Substitutions in a nanobody against a Mop domain-containing protein

The target is a Mop domain-containing protein from Oxalobacteraceae: MNRLPAMLTAIETEGSIALLQAAIGERRFTAMLVGVGDALQGWEAGQPVTLLFKETEVSLAKDLRGLISMRNRMPCRIVDIDKGRLLTRTVLDFDGRRIESIITTRAADALALAPGDAVEALVKANEMTVIRDAG

The starting nanobody, numbered sequentially along its chain, is: EVQLVESGGRLVRTGGSLRLSCAASGLIFSKFEMSWFRQAPGKEREVVADIEPDGILTWHADFVKGRFTISRDNAKNTVYLQMNSLKPEDTAVYYCARLDSEGALAEYHWGQGTQVTVSS

All structures and outcomes here are computed predictions, and none comes from a binding experiment.

What happens with p.Tyr108Trp? In the binder's CDR3, Tyr108 hydrogen-bonds to the target's Arg3 and rests against its Ile131. The variant ranks far lower than the starting nanobody, which remains the working design. It has no reliably predicted placement on the target. Tryptophan is still aromatic, but it is larger and lacks the hydroxyl, so the position probably depends on tyrosine's particular shape and hydrogen bonding.

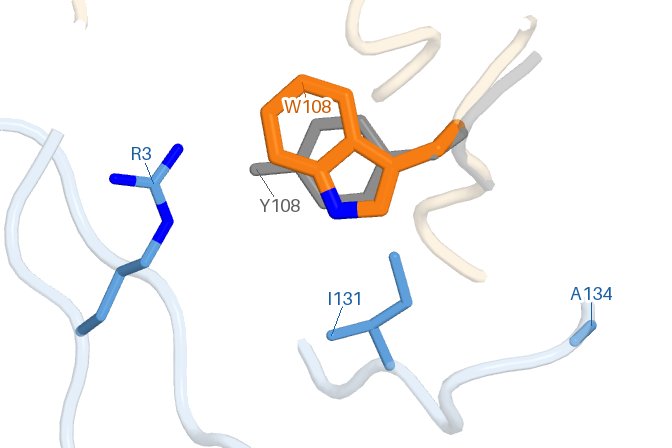
The p.Tyr108Trp substitution, with the old side chain in gray, the new one in orange, and target residues Arg3, Ile131 and Ala134 in blue. Throughout, dashed lines are the polar contacts of just the one model drawn; the text goes by what most predictions agree on, which may be fewer bonds.

How does the charge reversal p.Asp50Lys fare? Asp50, in the binder's CDR2, forms a salt bridge with target Arg3 and a hydrogen bond to the backbone of target Met1, while lying near the target's similarly charged Glu55. Predicted affinity falls sharply, and the arrangement of the complex becomes uncertain. The likely cost is the loss of the carboxylate that pairs with Arg3, perhaps compounded by placing a positive charge beside that arginine.

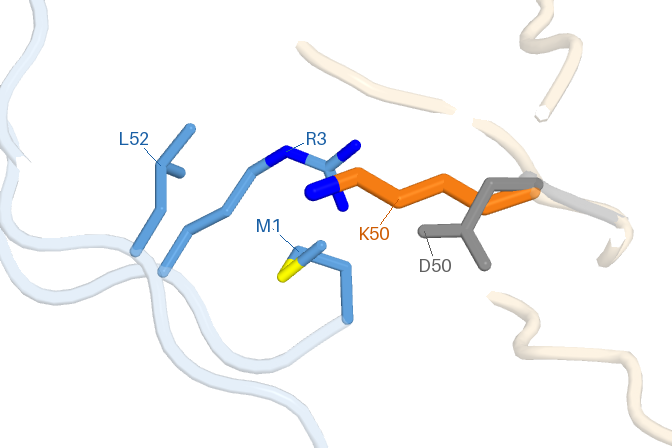
The p.Asp50Lys variant laid onto the working design's pose, with target Met1, Arg3 and Leu52.

What does a nonpolar side chain do there, as in p.Asp50Val? This step removes the aspartate that engages target Met1 and Arg3 without introducing the opposite charge. Computed binding goes down steeply, leaving no dependable pose. Valine's side chain can make neither a salt bridge nor a hydrogen bond, which suggests that losing these interactions is enough to do the damage.

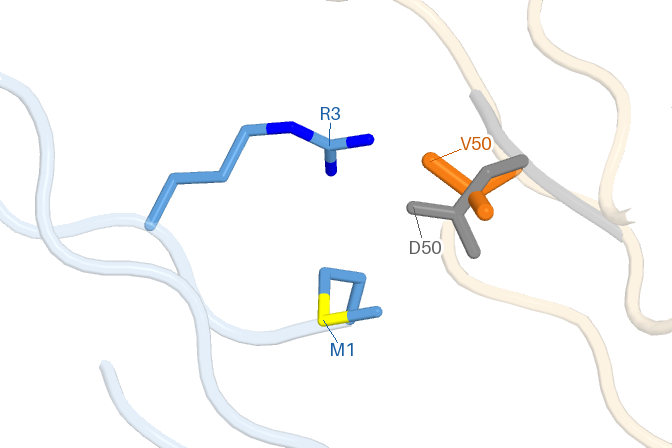
The p.Asp50Val variant superimposed on the working design's pose, beside target Met1 and Arg3.

What is the effect of p.Leu99Val? Leu99, in the binder's CDR3, only grazes the target's Met1, Leu52 and Ile131. The substitution is predicted to diminish binding greatly, and no trustworthy complex emerges. Such light contacts do not explain so large a loss. One possibility is that leucine supports the shape of CDR3 in a way that the shorter, beta-branched valine cannot.

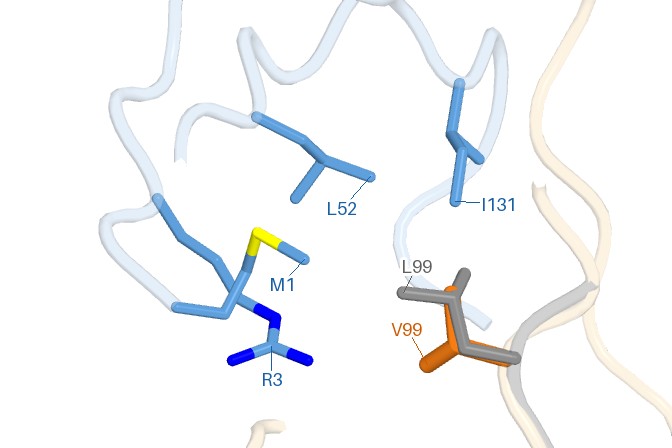
The site of p.Leu99Val, with target Met1, Arg3, Leu52 and Ile131.

Does ring size matter in p.Trp59His? The binder's Trp59, in CDR2, brushes target Met1, Arg3, Glu55, Arg98 and Glu100. The variant ranks about the same, and the working design keeps tryptophan. Histidine stays in faint contact with Glu55 and Glu100, while the binder's neighboring His60 loses its backbone hydrogen bond to Arg98. Neither that bond nor the large ring appears essential.

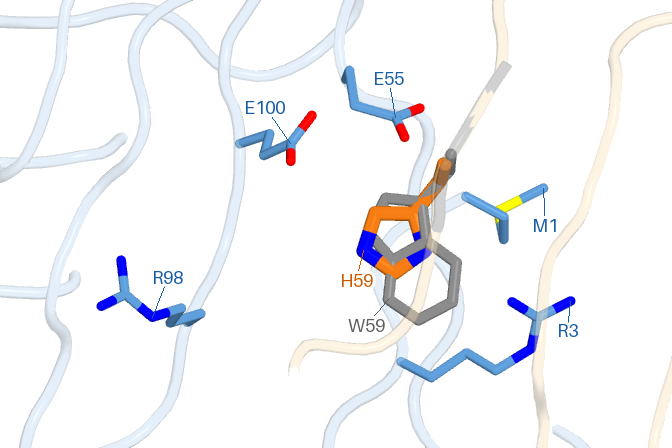
The p.Trp59His substitution among target Met1, Arg3, Glu55, Arg98 and Glu100.

What comes of adding a charge with p.Ala106Asp? Ala106, in the binder's CDR3, lies against target Ile131. Predicted affinity is essentially unchanged, and the substitution is not carried forward. Aspartate keeps the contact with Ile131 and also reaches Thr129 on the same target strand. The added contact may be offset by the cost of partly shielding a charge from water.

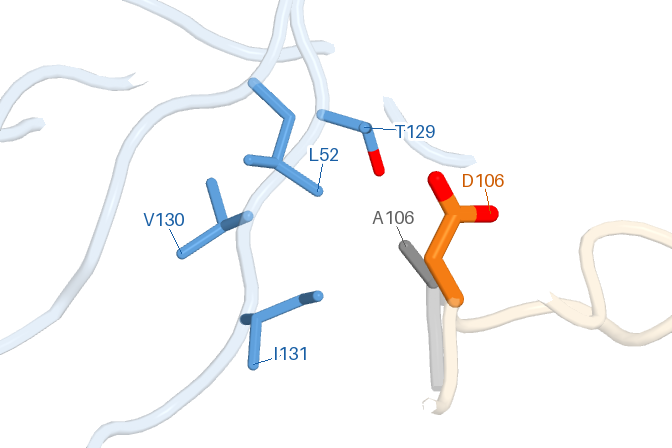
A view of p.Ala106Asp with target Leu52, Thr129, Val130 and Ile131.

How does the design respond to p.Leu105Asn? Leu105, in the binder's CDR3, nestles among the target's Leu33, Ala39, Leu40 and Trp43. Computed binding goes down by a wide margin, and the nanobody can no longer be placed with confidence. Asparagine is close to leucine in size, so the likely problem is polarity: its amide would give up water and find few hydrogen-bonding partners in this hydrophobic patch.

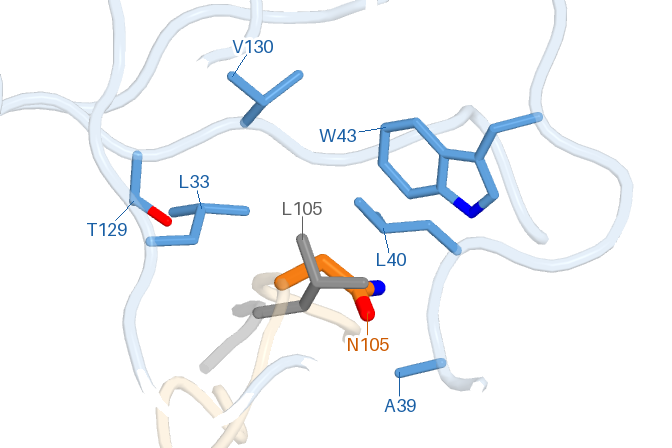
The p.Leu105Asn substitution, with target residues including Leu33, Ala39, Leu40 and Trp43.

What about a smaller hydroxyl-bearing residue, as in p.Tyr108Thr? The binder's tyrosine spans target Arg3 and Ile131, hydrogen-bonding to the former and touching the latter. This variant ranks far lower and yields no credible pose. Threonine is probably too short to serve both partners. Together with the tryptophan result, this suggests that neither a hydroxyl nor a ring suffices alone.

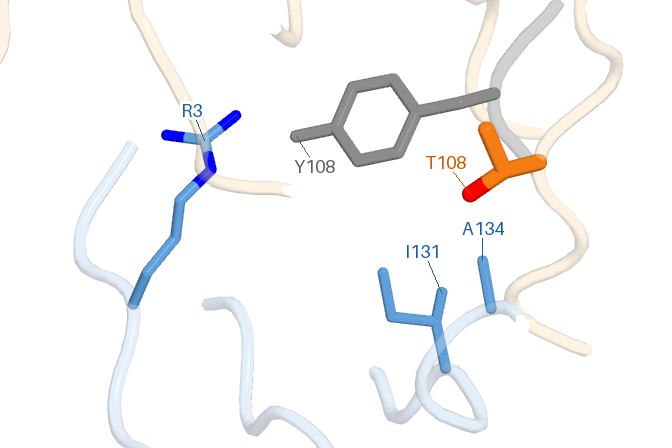
The site of p.Tyr108Thr, near target Arg3, Ile131 and Ala134.

What does the extra bulk of p.Thr58Trp do? Thr58, in the binder's CDR2, makes a backbone hydrogen bond to target Arg89. Computed binding holds roughly level, and threonine stays in the working design. Tryptophan preserves the same bond. Because the interaction uses the main chain, the side chain probably matters little, even when it grows this much.

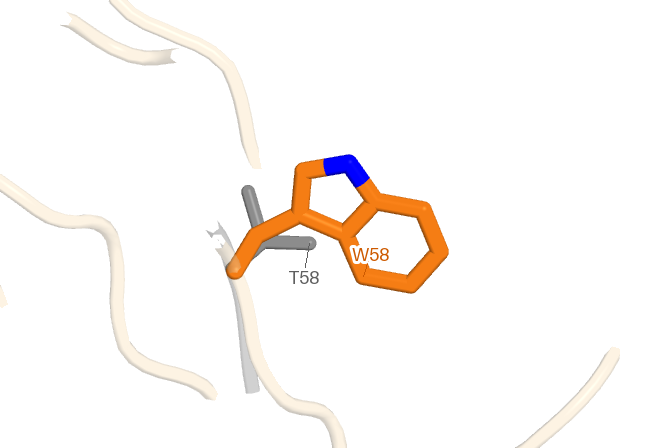
The p.Thr58Trp substitution, with no target residue near enough to be drawn.

How does the flexible side chain of p.Asp50Met compare? The binder residue being replaced is again the partner of target Arg3 and the Met1 backbone. Predicted affinity falls a long way, with no well-defined complex. Methionine can adapt its shape but is uncharged, so flexibility and nonpolar surface apparently cannot stand in for the carboxylate.

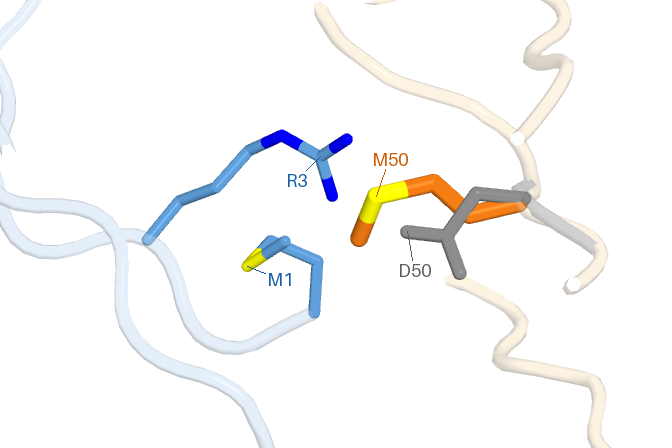
The p.Asp50Met variant placed on the working design's pose, with target Met1 and Arg3.

What follows from p.Leu57Asp? Leu57, in the binder's CDR2, leans on Ile102 in a strand of the target. The change is predicted to diminish binding severely, and the resulting pose is too uncertain to interpret. Leucine and isoleucine make a natural hydrophobic pair, and a short, charged aspartate probably forfeits that packing while being costly to bury.

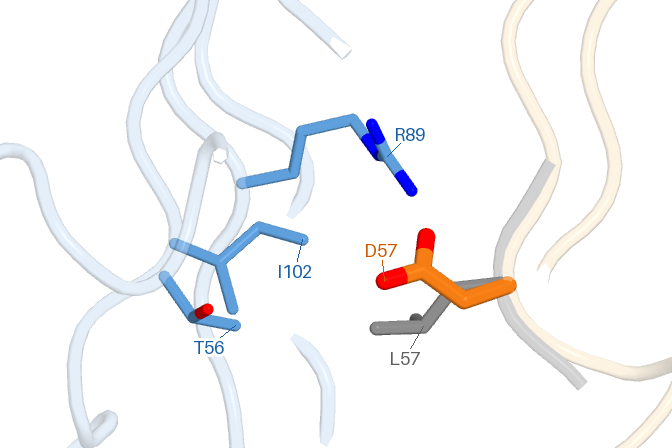
The p.Leu57Asp variant laid onto the working design's pose, near target Thr56, Arg89 and Ile102.

What happens when a small residue grows, as in p.Ser35Trp? Ser35, in the binder's CDR1, has only marginal contact with target Arg3. The variant ranks far lower, without a reliable binding arrangement. That slight contact cannot account for the result. Tryptophan may instead crowd the space where Arg3 meets the binder's Asp50 and Tyr108, or disturb the nanobody's own packing.

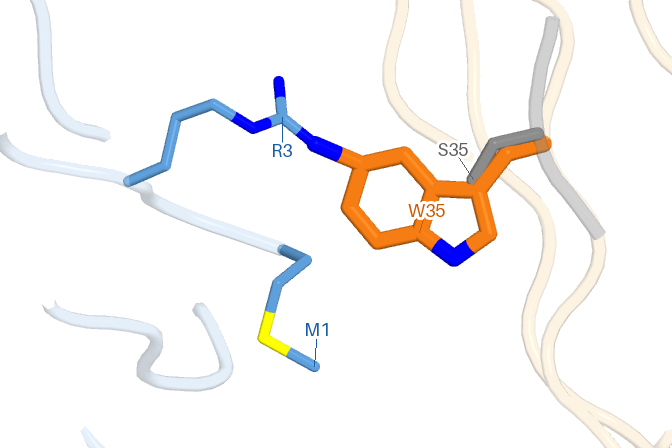
A view of p.Ser35Trp beside target Met1 and Arg3.

How does a small polar residue fare in p.Asp50Ser? Serine replaces the binder aspartate that hydrogen-bonds to target Met1 and pairs with target Arg3. Computed binding goes down heavily, and the pose is again unresolved. Serine can form hydrogen bonds, but it is shorter and neutral. With lysine, valine and methionine faring similarly, the shared cause is most likely the missing carboxylate.

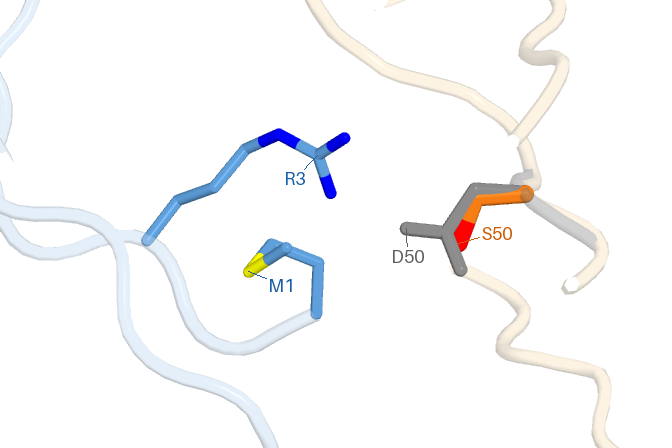
The p.Asp50Ser variant overlaid on the working design's pose, with target Met1 and Arg3.

What does shortening an acidic side chain with p.Glu33Asp do? Glu33, in the binder's CDR1, rests against target Met1. Predicted affinity rises, and this variant becomes the working design. Asp33 trades that packing for a salt bridge with Lys54 in a target loop, and the binder's Asp50 is no longer close to the like charge of target Glu55. Since the net charge is unchanged, the gain probably comes from better placement of the acidic groups.

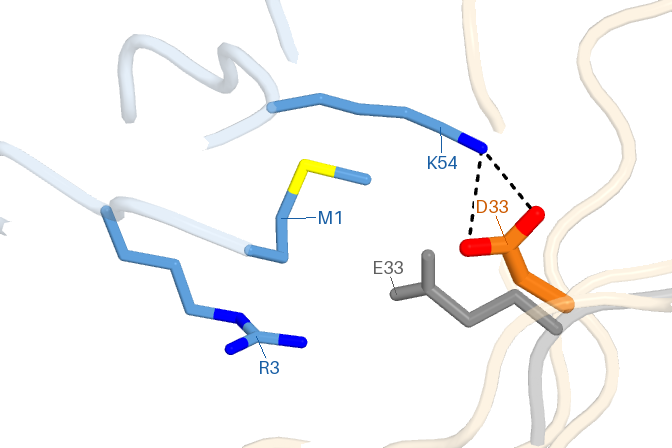
The p.Glu33Asp substitution, with target Met1, Arg3 and Lys54.

With Asp33 in place, what is the effect of p.Trp59Asp? The binder's tryptophan lightly touches target Met1 and a mixed set of charges at Arg3, Glu55, Arg98 and Glu100. This step ranks lower and is set aside. Asp59 gains a salt bridge with target Arg89 but sits near the target's acidic Glu55 and Glu100. Elsewhere in the binder, Lys65 pairs with target Glu100, while Asp50 loses its hydrogen bond to target Met1, Glu52 its salt bridge with target Lys54, and Leu57 its contact with target Ile102. Since histidine is tolerated here, the negative charge seems the likely cause, shifting CDR2 at a cost the new salt bridges do not repay.

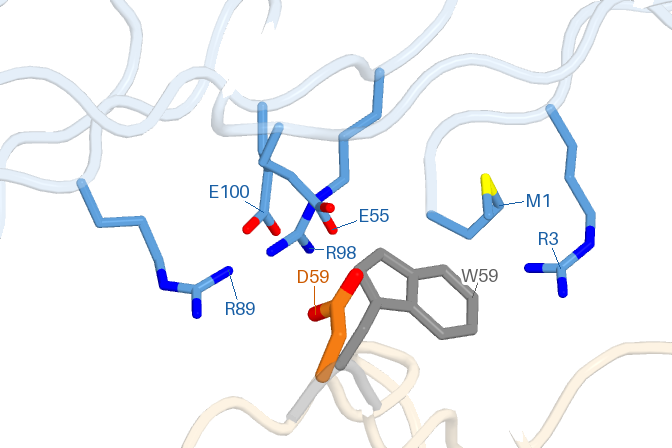
The site of p.Trp59Asp, with target residues including Glu55, Arg89, Arg98 and Glu100.

What does p.Ser101Val change? Ser101, in the binder's CDR3, has no consistent contact with the target. Computed binding goes up, and Val101 joins Asp33 in the working design. The valine itself only skims target Thr129, but the binder's Ala104 leaves target Val36, settles against target Leu33 and forms a main-chain hydrogen bond with target Val130. The benefit therefore looks mostly indirect, with beta-branched valine perhaps favoring a loop shape that lines up with the target's strand.

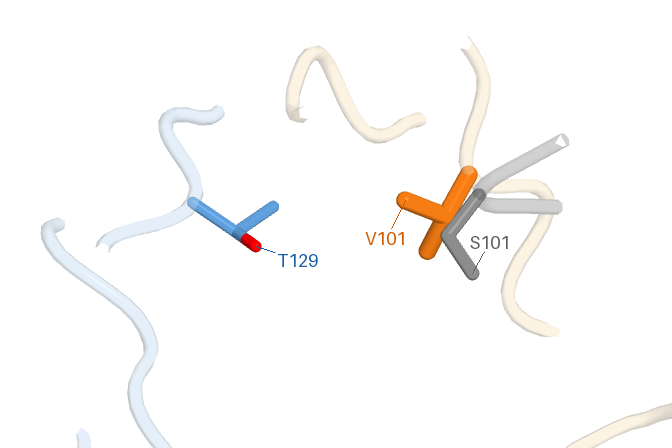
The p.Ser101Val substitution next to target Thr129.

What comes of removing a methyl group with p.Ala104Gly? Ala104, in the binder's CDR3, now touches target Leu33 and pairs its backbone with that of target Val130. The substitution is predicted to boost binding and is kept. Gly104 gives up the Leu33 contact but retains the bond to Val130. The binder's Gly103 gains a main-chain hydrogen bond with target Val34, and its Val101 now sits firmly against target Thr129. Glycine's small size and backbone freedom probably let the loop fit more closely against the target's strands.

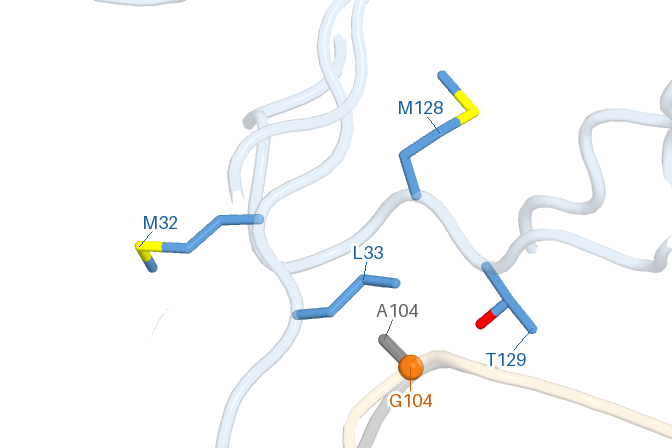
A view of p.Ala104Gly with target Met32, Leu33, Met128 and Thr129.

The best design in the series carries p.Glu33Asp + p.Ser101Val + p.Ala104Gly. It ranks far higher than the start and has a confidently predicted interface. Its sequence is: EVQLVESGGRLVRTGGSLRLSCAASGLIFSKFDMSWFRQAPGKEREVVADIEPDGILTWHADFVKGRFTISRDNAKNTVYLQMNSLKPEDTAVYYCARLDVEGGLAEYHWGQGTQVTVSS

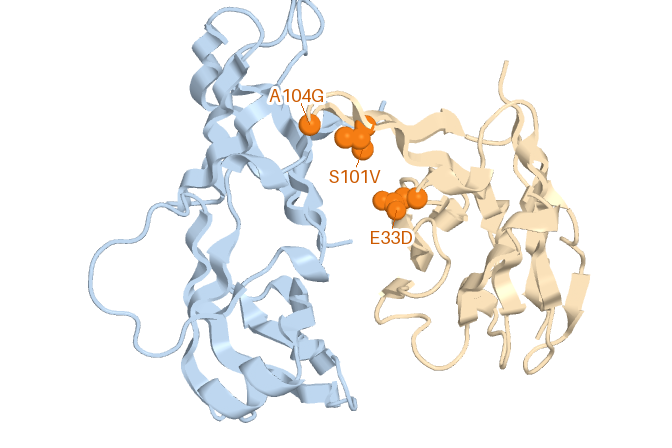
The whole final complex, with the target in pale blue, the binder in pale orange, and the side chains that differ from the start as orange spheres.

What, then, does this target want from a binder? The predictions favor well-placed acidic groups, with binder Asp50 facing target Arg3 and the Met1 backbone, and binder Asp33 joining Glu52 at target Lys54. They favor tyrosine at binder position 108, spanning target Arg3 and Ile131, and hydrophobic side chains at binder Leu57, against target Ile102, and Leu105, against target Ala39, Leu40 and Trp43. In CDR3 they prefer leucine at 99, valine at 101 and glycine at 104, in a loop whose backbone pairs with target Val34 and Val130.

The predictions tolerate tryptophan at binder position 58, histidine at 59 and aspartate at 106, without rewarding them. They disfavor removing the acid at 50, making 57 or 105 polar, exchanging the tyrosine at 108, shortening 99, putting a bulky residue at 35, and placing a negative charge at 59 beside the target's glutamates.